Interviewer: How does the starting design, a 64-residue minibinder, sit on its target, 5-formyltetrahydrofolate cyclo-ligase from the Terrabacteria group?

The target sequence: MMKSEIRKMMLERRNTSSKKELNRKNKSIIQEILADDRFKRAETVAIYYPMGNEVNLLTLMKDHKRFAFPKVEPDGIHFYLFDPHIKFVKSKFGVMEPPQGELVDDQIDYMLAPALAISKDLYRVGFGKGYYDQFLSKHRPRTVIGVIFDFQELDTIPFDDHDQKLDGYMKGHL

The starting binder: MLTLEEINIRIFLSQYANRLQIYNGGELTSEQIKEFIETYSDFSGKSYETVKKLVKKFLPEVDF

Predicted structure:
């Protein structure tokens, strides 16, 4: 099955699932991450803002850790700390420009990577631009974990030399 | 002057837009802004209408 067919199938399955069922699966995934000793030890966590009906990890941000988000730049994605308190400076922010935190590409202890599918041999199908694979080829976090709903797991997926292997993935239980 | 809540929303809106740029490359649609509001409302505990009013400050030209 080609990556484009996998993306279409998994987007459709996710988009036709009830919100109640996805919320139940989402809670199970959060508990699986919270139980991971590698997450517990992590100081700097790479996370993402959910779009569509993908796994929503934002509740993890209530944990006392540093969280970093990806931003697209001309040379690929880069991760910046989320810190709204550091930007509360009255004289410098009369302009409606978003604050940007510290660049932490080489300081990520635990990466939570979005995916449309993950294979049992630890490759992921993303949204098609290769940004995470490009990032991982240059900046390998201590732990790289893919995050999917259980129905997004496959036995195998097509991959090439540019695809980067995960360290594991979370799909929840039940 | 932006309040702390307005700063938070502005930063999260930027993270959402960055995700869409990764995959779509396009501007935020009305449906995508509604999705952002729902997700942030759930995360923050603020009502949908409260979050909508705050988002309107940053997207005054967009109808949603």
């Amino acid at each position: 099955m080609m990556k484009s067919e996998i993306r279409k199938m998994m987007l459709e399955r996710r988009n036709t699932s009830s919100k109640k069922e996805l919320n139940r699966k989402n809670k199970s995934i959060i508990q699986e991450i919270l139980a991971d000793d590698r997450f517990k030890r992590a100081e700097t966590v790479a996370i993402y803002y959910p779009m569509g009906n993908e796994v929503n990890l934002l509740t993890l941000m209530k944990d006392h850790k540093r969280f970093a988000f990806p931003k697209v730049e001309p040379d690929g994605i880069h991760f910046y700390l989320f810190d709204p308190h550091i930007k509360f400076v009255k004289s410098k922010f009369g302009v409606m420009e978003p604050p940007q935190g510290e660049l932490v590409d080489d300081q990520i202890d635990y990466m939570l990577a979005p995916a449309l599918a993950i294979s049992k041999d630890l490759y992921r199908v993303g949204f098609g631009k290769g940004y995470y694979d490009q990032f991982l080829s240059k900046h390998r976090p201590r732990t790289v974990i893919g995050v999917i709903f259980d129905f997004q797991e496959l036995d195998t997926i097509p991959f090439d030399d540019h695809d980067q292997k995960l360290d594991g993935y979370m799909k929840g239980h039940l | 002057m932006l309040t702390l809540e307005e700063i938070n929303i502005r930063i999260f809106l930027s993270q959402y837009a960055n995700r869409l740029q990764i995959y779509n490359g396009g501007e935020l649609t009305s449906e995508q802004i509604k999705e952002f509001i729902e997700t942030y409302s759930d995360f923050s505990g603020k009502s949908y209408e409260t979050v909508k009013k705050l988002v309107k400050k940053f997207l005054p030209e967009v109808d949603f």

Designer: Nothing here has been made or tested; all structures and outcomes are computed. The binder's first helix lies along the target's Phe88, Phe82, Phe69 and Tyr49, and its Arg19 forms a salt bridge with target Glu54. The second helix meets that same Tyr49 through binder Phe36 and Thr39.

Interviewer: Hypothetically, would mutating the binder's asparagine 18 to isoleucine make binding worse or better?

Designer: Worse, by prediction. Either side chain meets target Lys71 from the first helix, so a polar residue may be the better neighbour for that lysine.

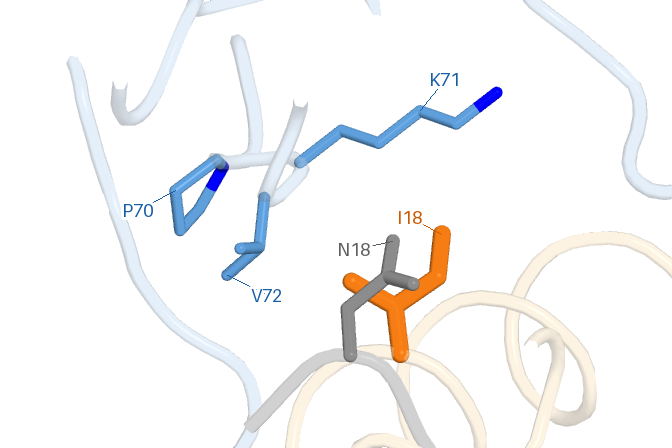
Asparagine 18 to isoleucine, with the old side chain gray, the new one orange, and target Pro70, Lys71 and Val72 blue. Here and below, any dashes link polar atoms that lie close in one sampled model; only those that persist from model to model count as bonds in the text.

Interviewer: Any binding penalty from phenylalanine 36 to glutamate?

Designer: Yes, a large predicted penalty. Phe36 rests against target Tyr49, whereas the mutant cannot be placed reliably. A charge is probably a poor substitute for that ring contact.

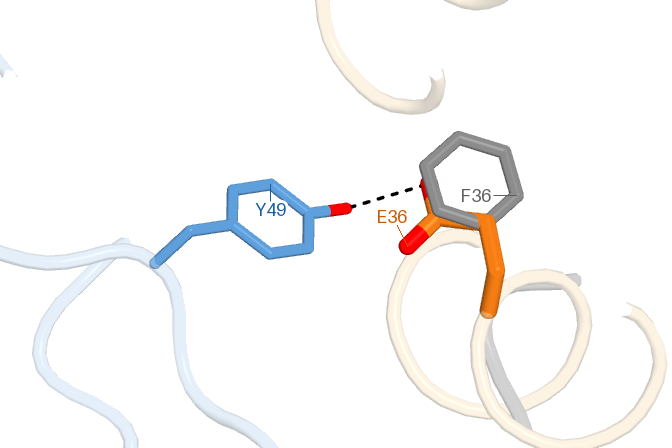
Phenylalanine 36 to glutamate, beside target Tyr49.

Interviewer: What does phenylalanine 43 to tryptophan do to binding?

Designer: It is predicted to weaken it. This second-helix position keeps its contact with target Leu58 and adds a hydrogen bond to that residue's backbone, which perhaps fails to repay the cost of fitting a larger ring.

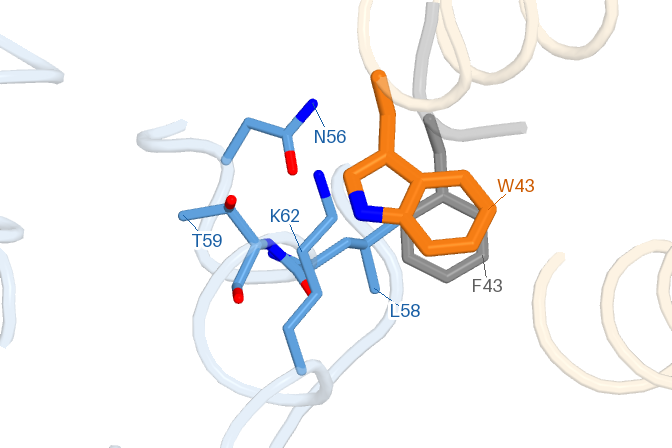
Phenylalanine 43 to tryptophan, with target Asn56, Leu58, Thr59 and Lys62.

Interviewer: Would swapping the running best for the phenylalanine 12 to leucine mutant improve our design?

Designer: Yes, a computed improvement, and it becomes the running best. In the first helix, Leu12 still touches target Tyr49 and Phe82 but trades Met61 for Phe69. Binder Asn8 also reaches Phe82, and Tyr49 gains a hydrogen bond with the binder's Phe36 backbone while losing packing from binder Gln15 and Arg19. Leucine may fit more easily among the target's rings.

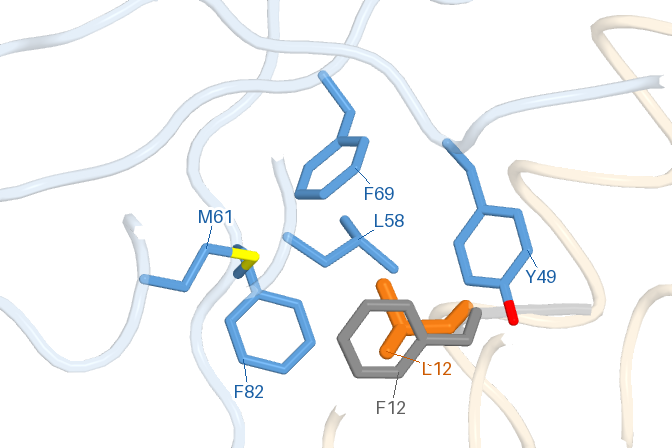
Phenylalanine 12 to leucine, among target Tyr49, Met61, Phe69 and Phe82.

Interviewer: What is the predicted binding consequence of valine 62 to phenylalanine?

Designer: Decline. Neither residue keeps in touch with the target from this loop near the binder's end. Binder Ile22 and Tyr23 actually gain contacts, so the interface doesn't explain the loss.

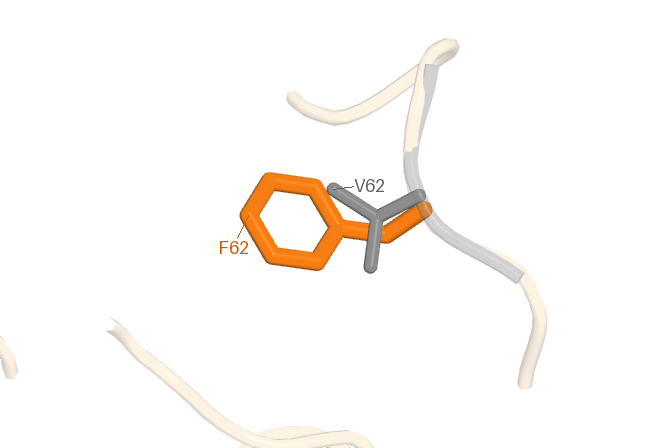
Valine 62 to phenylalanine, with no target residue near enough to draw.

Interviewer: Can leucine 12 to isoleucine be regarded as beneficial for engaging the target?

Designer: No, it is modelled as highly detrimental. Leucine nestles among target Tyr49, Phe69 and Phe82, but its isomer leaves the binder's placement uncertain. Shape seems to matter, as isoleucine branches closer to the backbone.

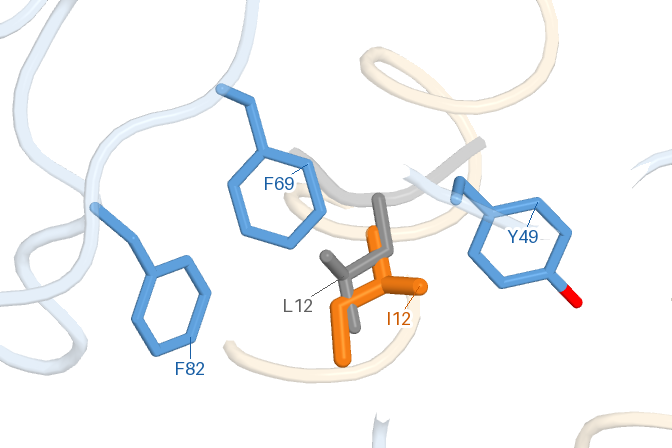
Leucine 12 to isoleucine, among target Tyr49, Phe69 and Phe82.

Interviewer: Would leucine 12 to arginine make this a worse binder or a better one?

Designer: Worse, as computed. Arginine keeps target Tyr49 and Phe82 but, like the original phenylalanine, touches Met61 instead of Phe69. Binder Asn8 and Asn18 also lose contacts. A long, charged side chain probably suits this largely nonpolar patch less well.

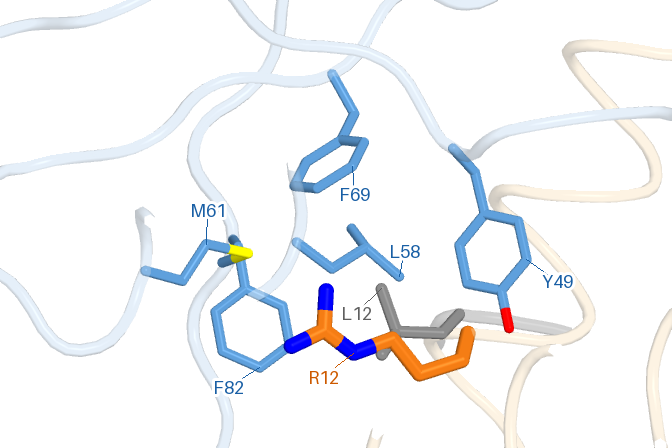
Leucine 12 to arginine, among target Tyr49, Met61, Phe69 and Phe82.

Interviewer: Any penalty from leucine 4 to glutamine?

Designer: None predicted, and no bonus either, so Leu4 stays. At the start of the first helix, a nonpolar contact with target Pro84 becomes a hydrogen bond to its backbone, apparently an even trade.

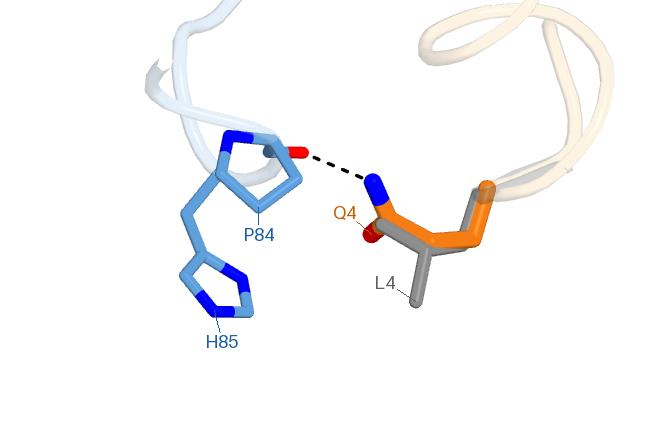
Leucine 4 to glutamine, beside target Pro84 and His85.

Interviewer: What does isoleucine 7 to phenylalanine do?

Designer: It weakens predicted binding. Ile7, in the first helix, spans target Pro84 and Phe88, while phenylalanine retains only Phe88. Binder Arg10 and Ile11 both lose Phe88, suggesting that the new ring crowds them out.

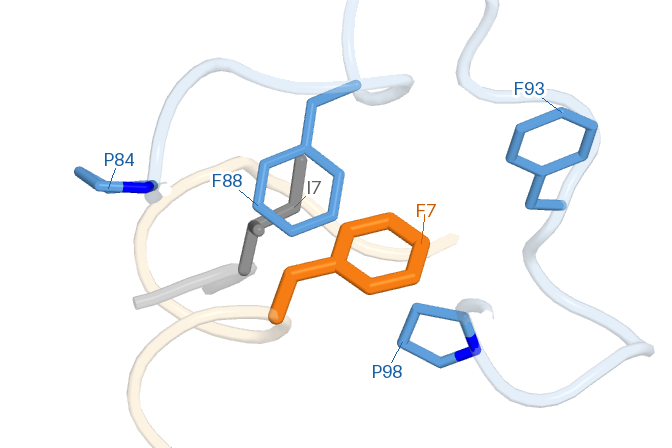
Isoleucine 7 to phenylalanine, with target Pro84, Phe88, Phe93 and Pro98.

Interviewer: Would the serine 14 to glutamine mutant improve on the running best?

Designer: Yes, an improvement is predicted, and Gln14 is carried forward with Leu12. Serine only grazes target Pro98 from the first helix, and glutamine makes no lasting contact, so the benefit may be indirect. Binder Ile11 gains Pro98, and binder Asp42 forms a salt bridge with target Lys19, although binder Leu4 and Asn18 lose contacts.

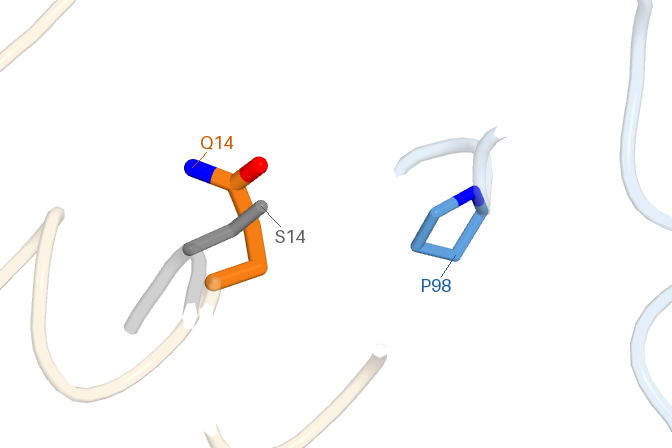
Serine 14 to glutamine, near target Pro98.

Interviewer: What effect on binding is expected from glutamate 35 to glutamine?

Designer: None. This second-helix position keeps its hydrogen bond to the backbone of target Gly52, while its packing shifts from Met51 to that glycine. The charge looks dispensable, but Glu35 stays.

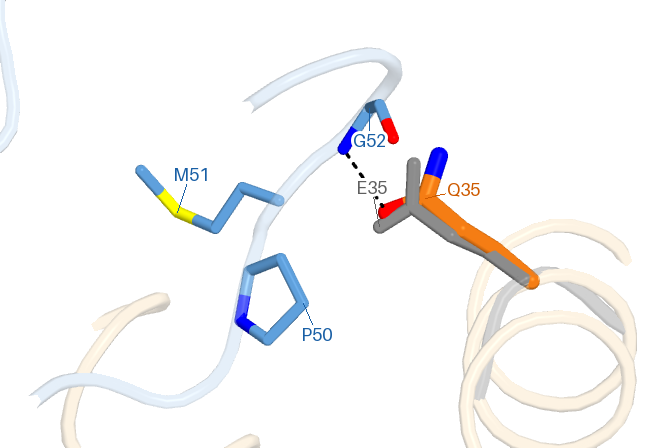
Glutamate 35 to glutamine, beside target Pro50, Met51 and Gly52.

Interviewer: Can threonine 39 to isoleucine be considered beneficial?

Designer: No, it is predicted to be detrimental. Both residues lie against target Tyr49 and Pro50, but the mutant loses the hydrogen bond between its backbone and target Asn56. The extra bulk may nudge the second helix out of position.

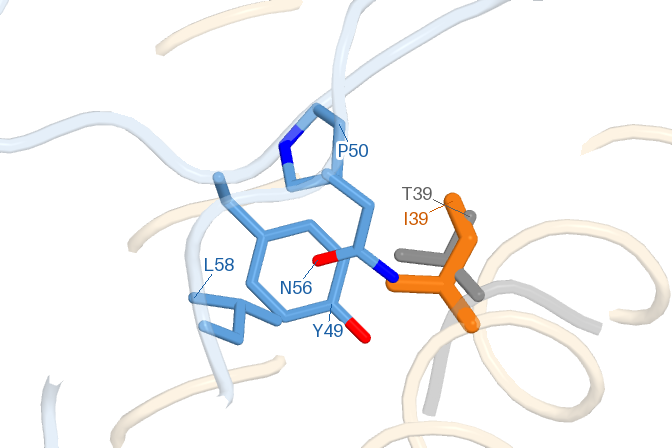
Threonine 39 to isoleucine, with target Tyr49, Pro50, Asn56 and Leu58.

Interviewer: Hypothetically, would tyrosine 16 to serine make binding worse or better?

Designer: Worse, in the prediction. From the first helix, tyrosine reaches both target Tyr49 and Met51, whereas serine reaches only Tyr49. Binder Glu35 loses Met51 too. New contacts from binder Gln15 and Arg19 apparently cannot replace the ring.

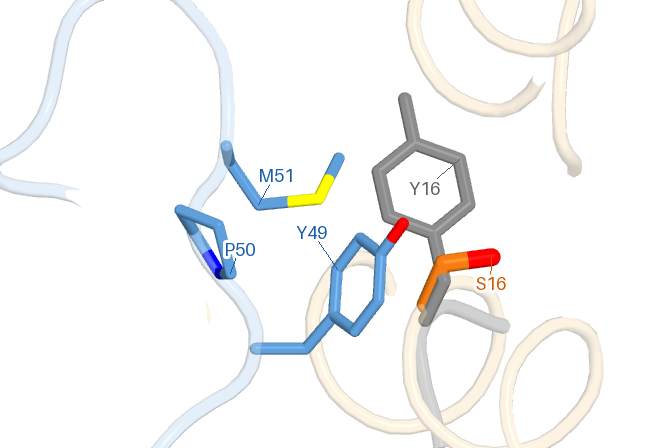
Tyrosine 16 to serine, beside target Tyr49, Pro50 and Met51.

Interviewer: Any binding penalty from phenylalanine 36 to tryptophan?

Designer: Yes, a heavy one is computed. Tryptophan still touches target Tyr49 and hydrogen-bonds to it, but the bond from the binder's backbone disappears. Binder Glu35 and Thr39 also lose target Met51 and Pro50, respectively, so the larger ring probably disturbs a close fit.

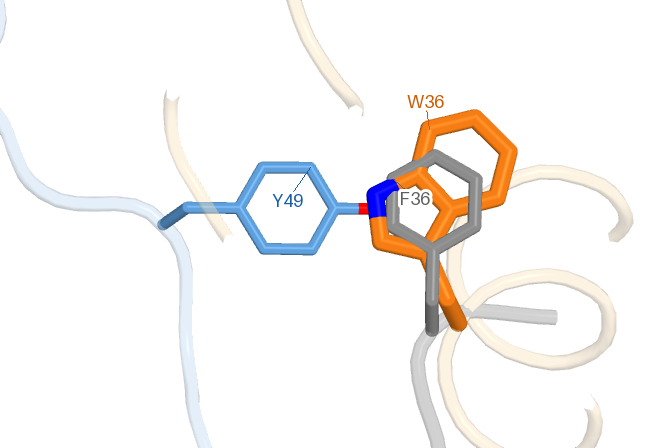
Phenylalanine 36 to tryptophan, beside target Tyr49.

Interviewer: And what does phenylalanine 36 to leucine do?

Designer: It sharply weakens modelled binding. Without the ring against target Tyr49, no dependable arrangement emerges. Taken with glutamate and tryptophan, this suggests that the site needs phenylalanine's particular size and flat shape, beyond mere hydrophobicity.

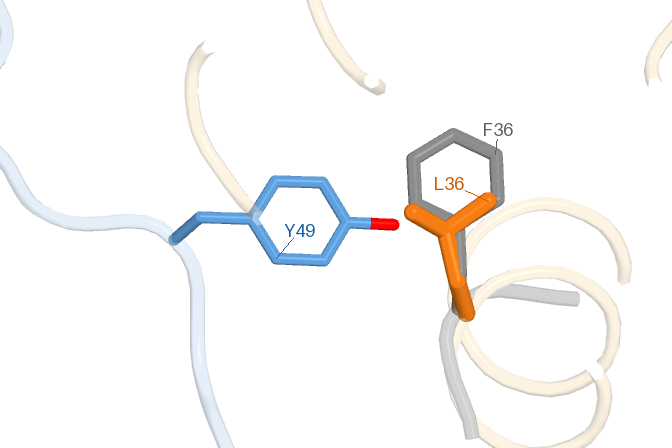
Phenylalanine 36 to leucine, beside target Tyr49.

Interviewer: Would swapping the running best for the glutamate 35 to leucine mutant help?

Designer: No, it's predicted to be a lateral change, and it isn't kept. Leucine gives up both target Met51 and the hydrogen bond to Gly52, which suggests that glutamate's contacts contribute little.

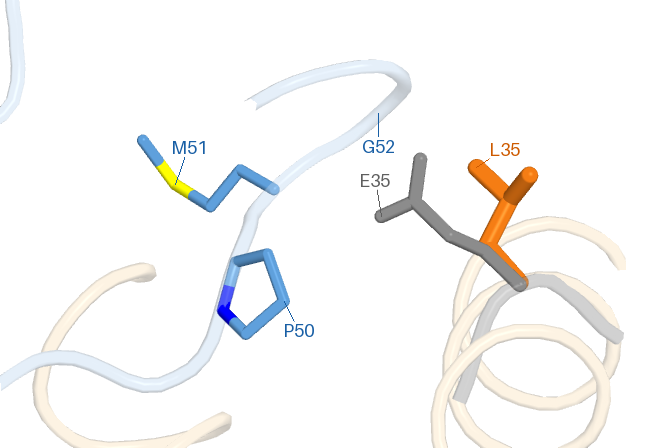
Glutamate 35 to leucine, near target Pro50, Met51 and Gly52.

Interviewer: What is the computed consequence of asparagine 8 to serine?

Designer: None. Either small polar residue touches target Phe82 from the first helix. Binder Leu4 picks up target Pro84 and His85 without evident benefit, and Asn8 stays.

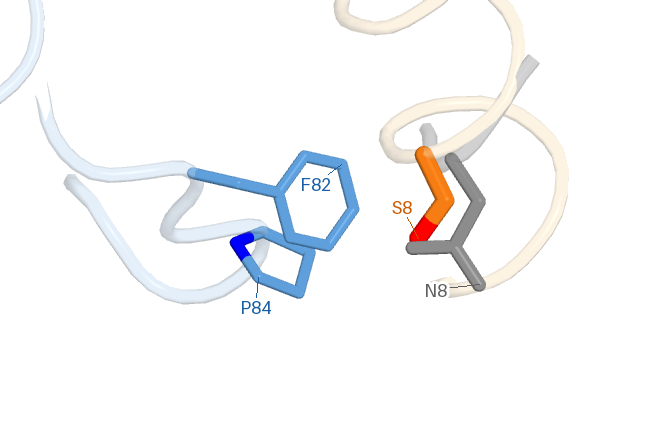
Asparagine 8 to serine, with target Phe82 and Pro84.

Interviewer: Which design is best overall?

Designer: The one combining phenylalanine 12 to leucine with serine 14 to glutamine. It is predicted to bind far better than the start, with a confidently modelled interface.

Its sequence: MLTLEEINIRILLQQYANRLQIYNGGELTSEQIKEFIETYSDFSGKSYETVKKLVKKFLPEVDF

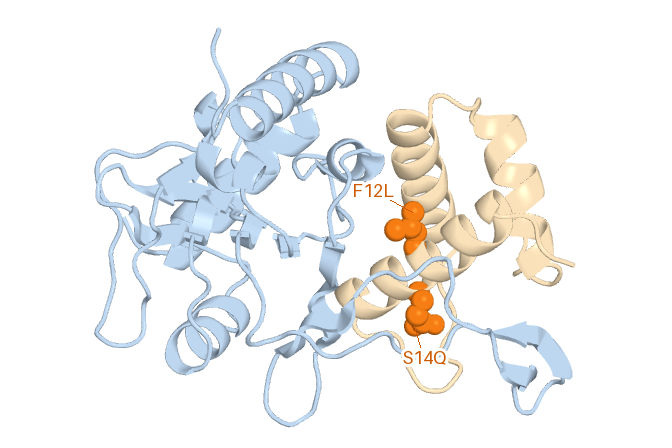
The final complex, with the target pale blue, the binder pale orange, and binder Leu12 and Gln14 as orange spheres.

Interviewer: So what does this target want from a binder?

Designer: The predictions favor closely fitted side chains around target Tyr49: on the binder, phenylalanine at 36, leucine at 12, tyrosine at 16 and threonine at 39. Further out, they favor binder Ile7 against target Pro84 and Phe88, and binder Phe43 against target Leu58, over bulkier replacements. Glutamine is preferred to serine at 14, and asparagine to isoleucine at 18.

The modelled salt bridges join binder Arg19 to target Glu54, and binder Glu38 and Asp42 to target Lys19, though no mutant isolates their worth. Binder positions 4, 8 and 35 tolerate the substitutions tried. The predictions argue against charge or altered shape at 12 and 36, losing the ring at 16, and added bulk at 7, 39, 43 or even 62, away from the interface.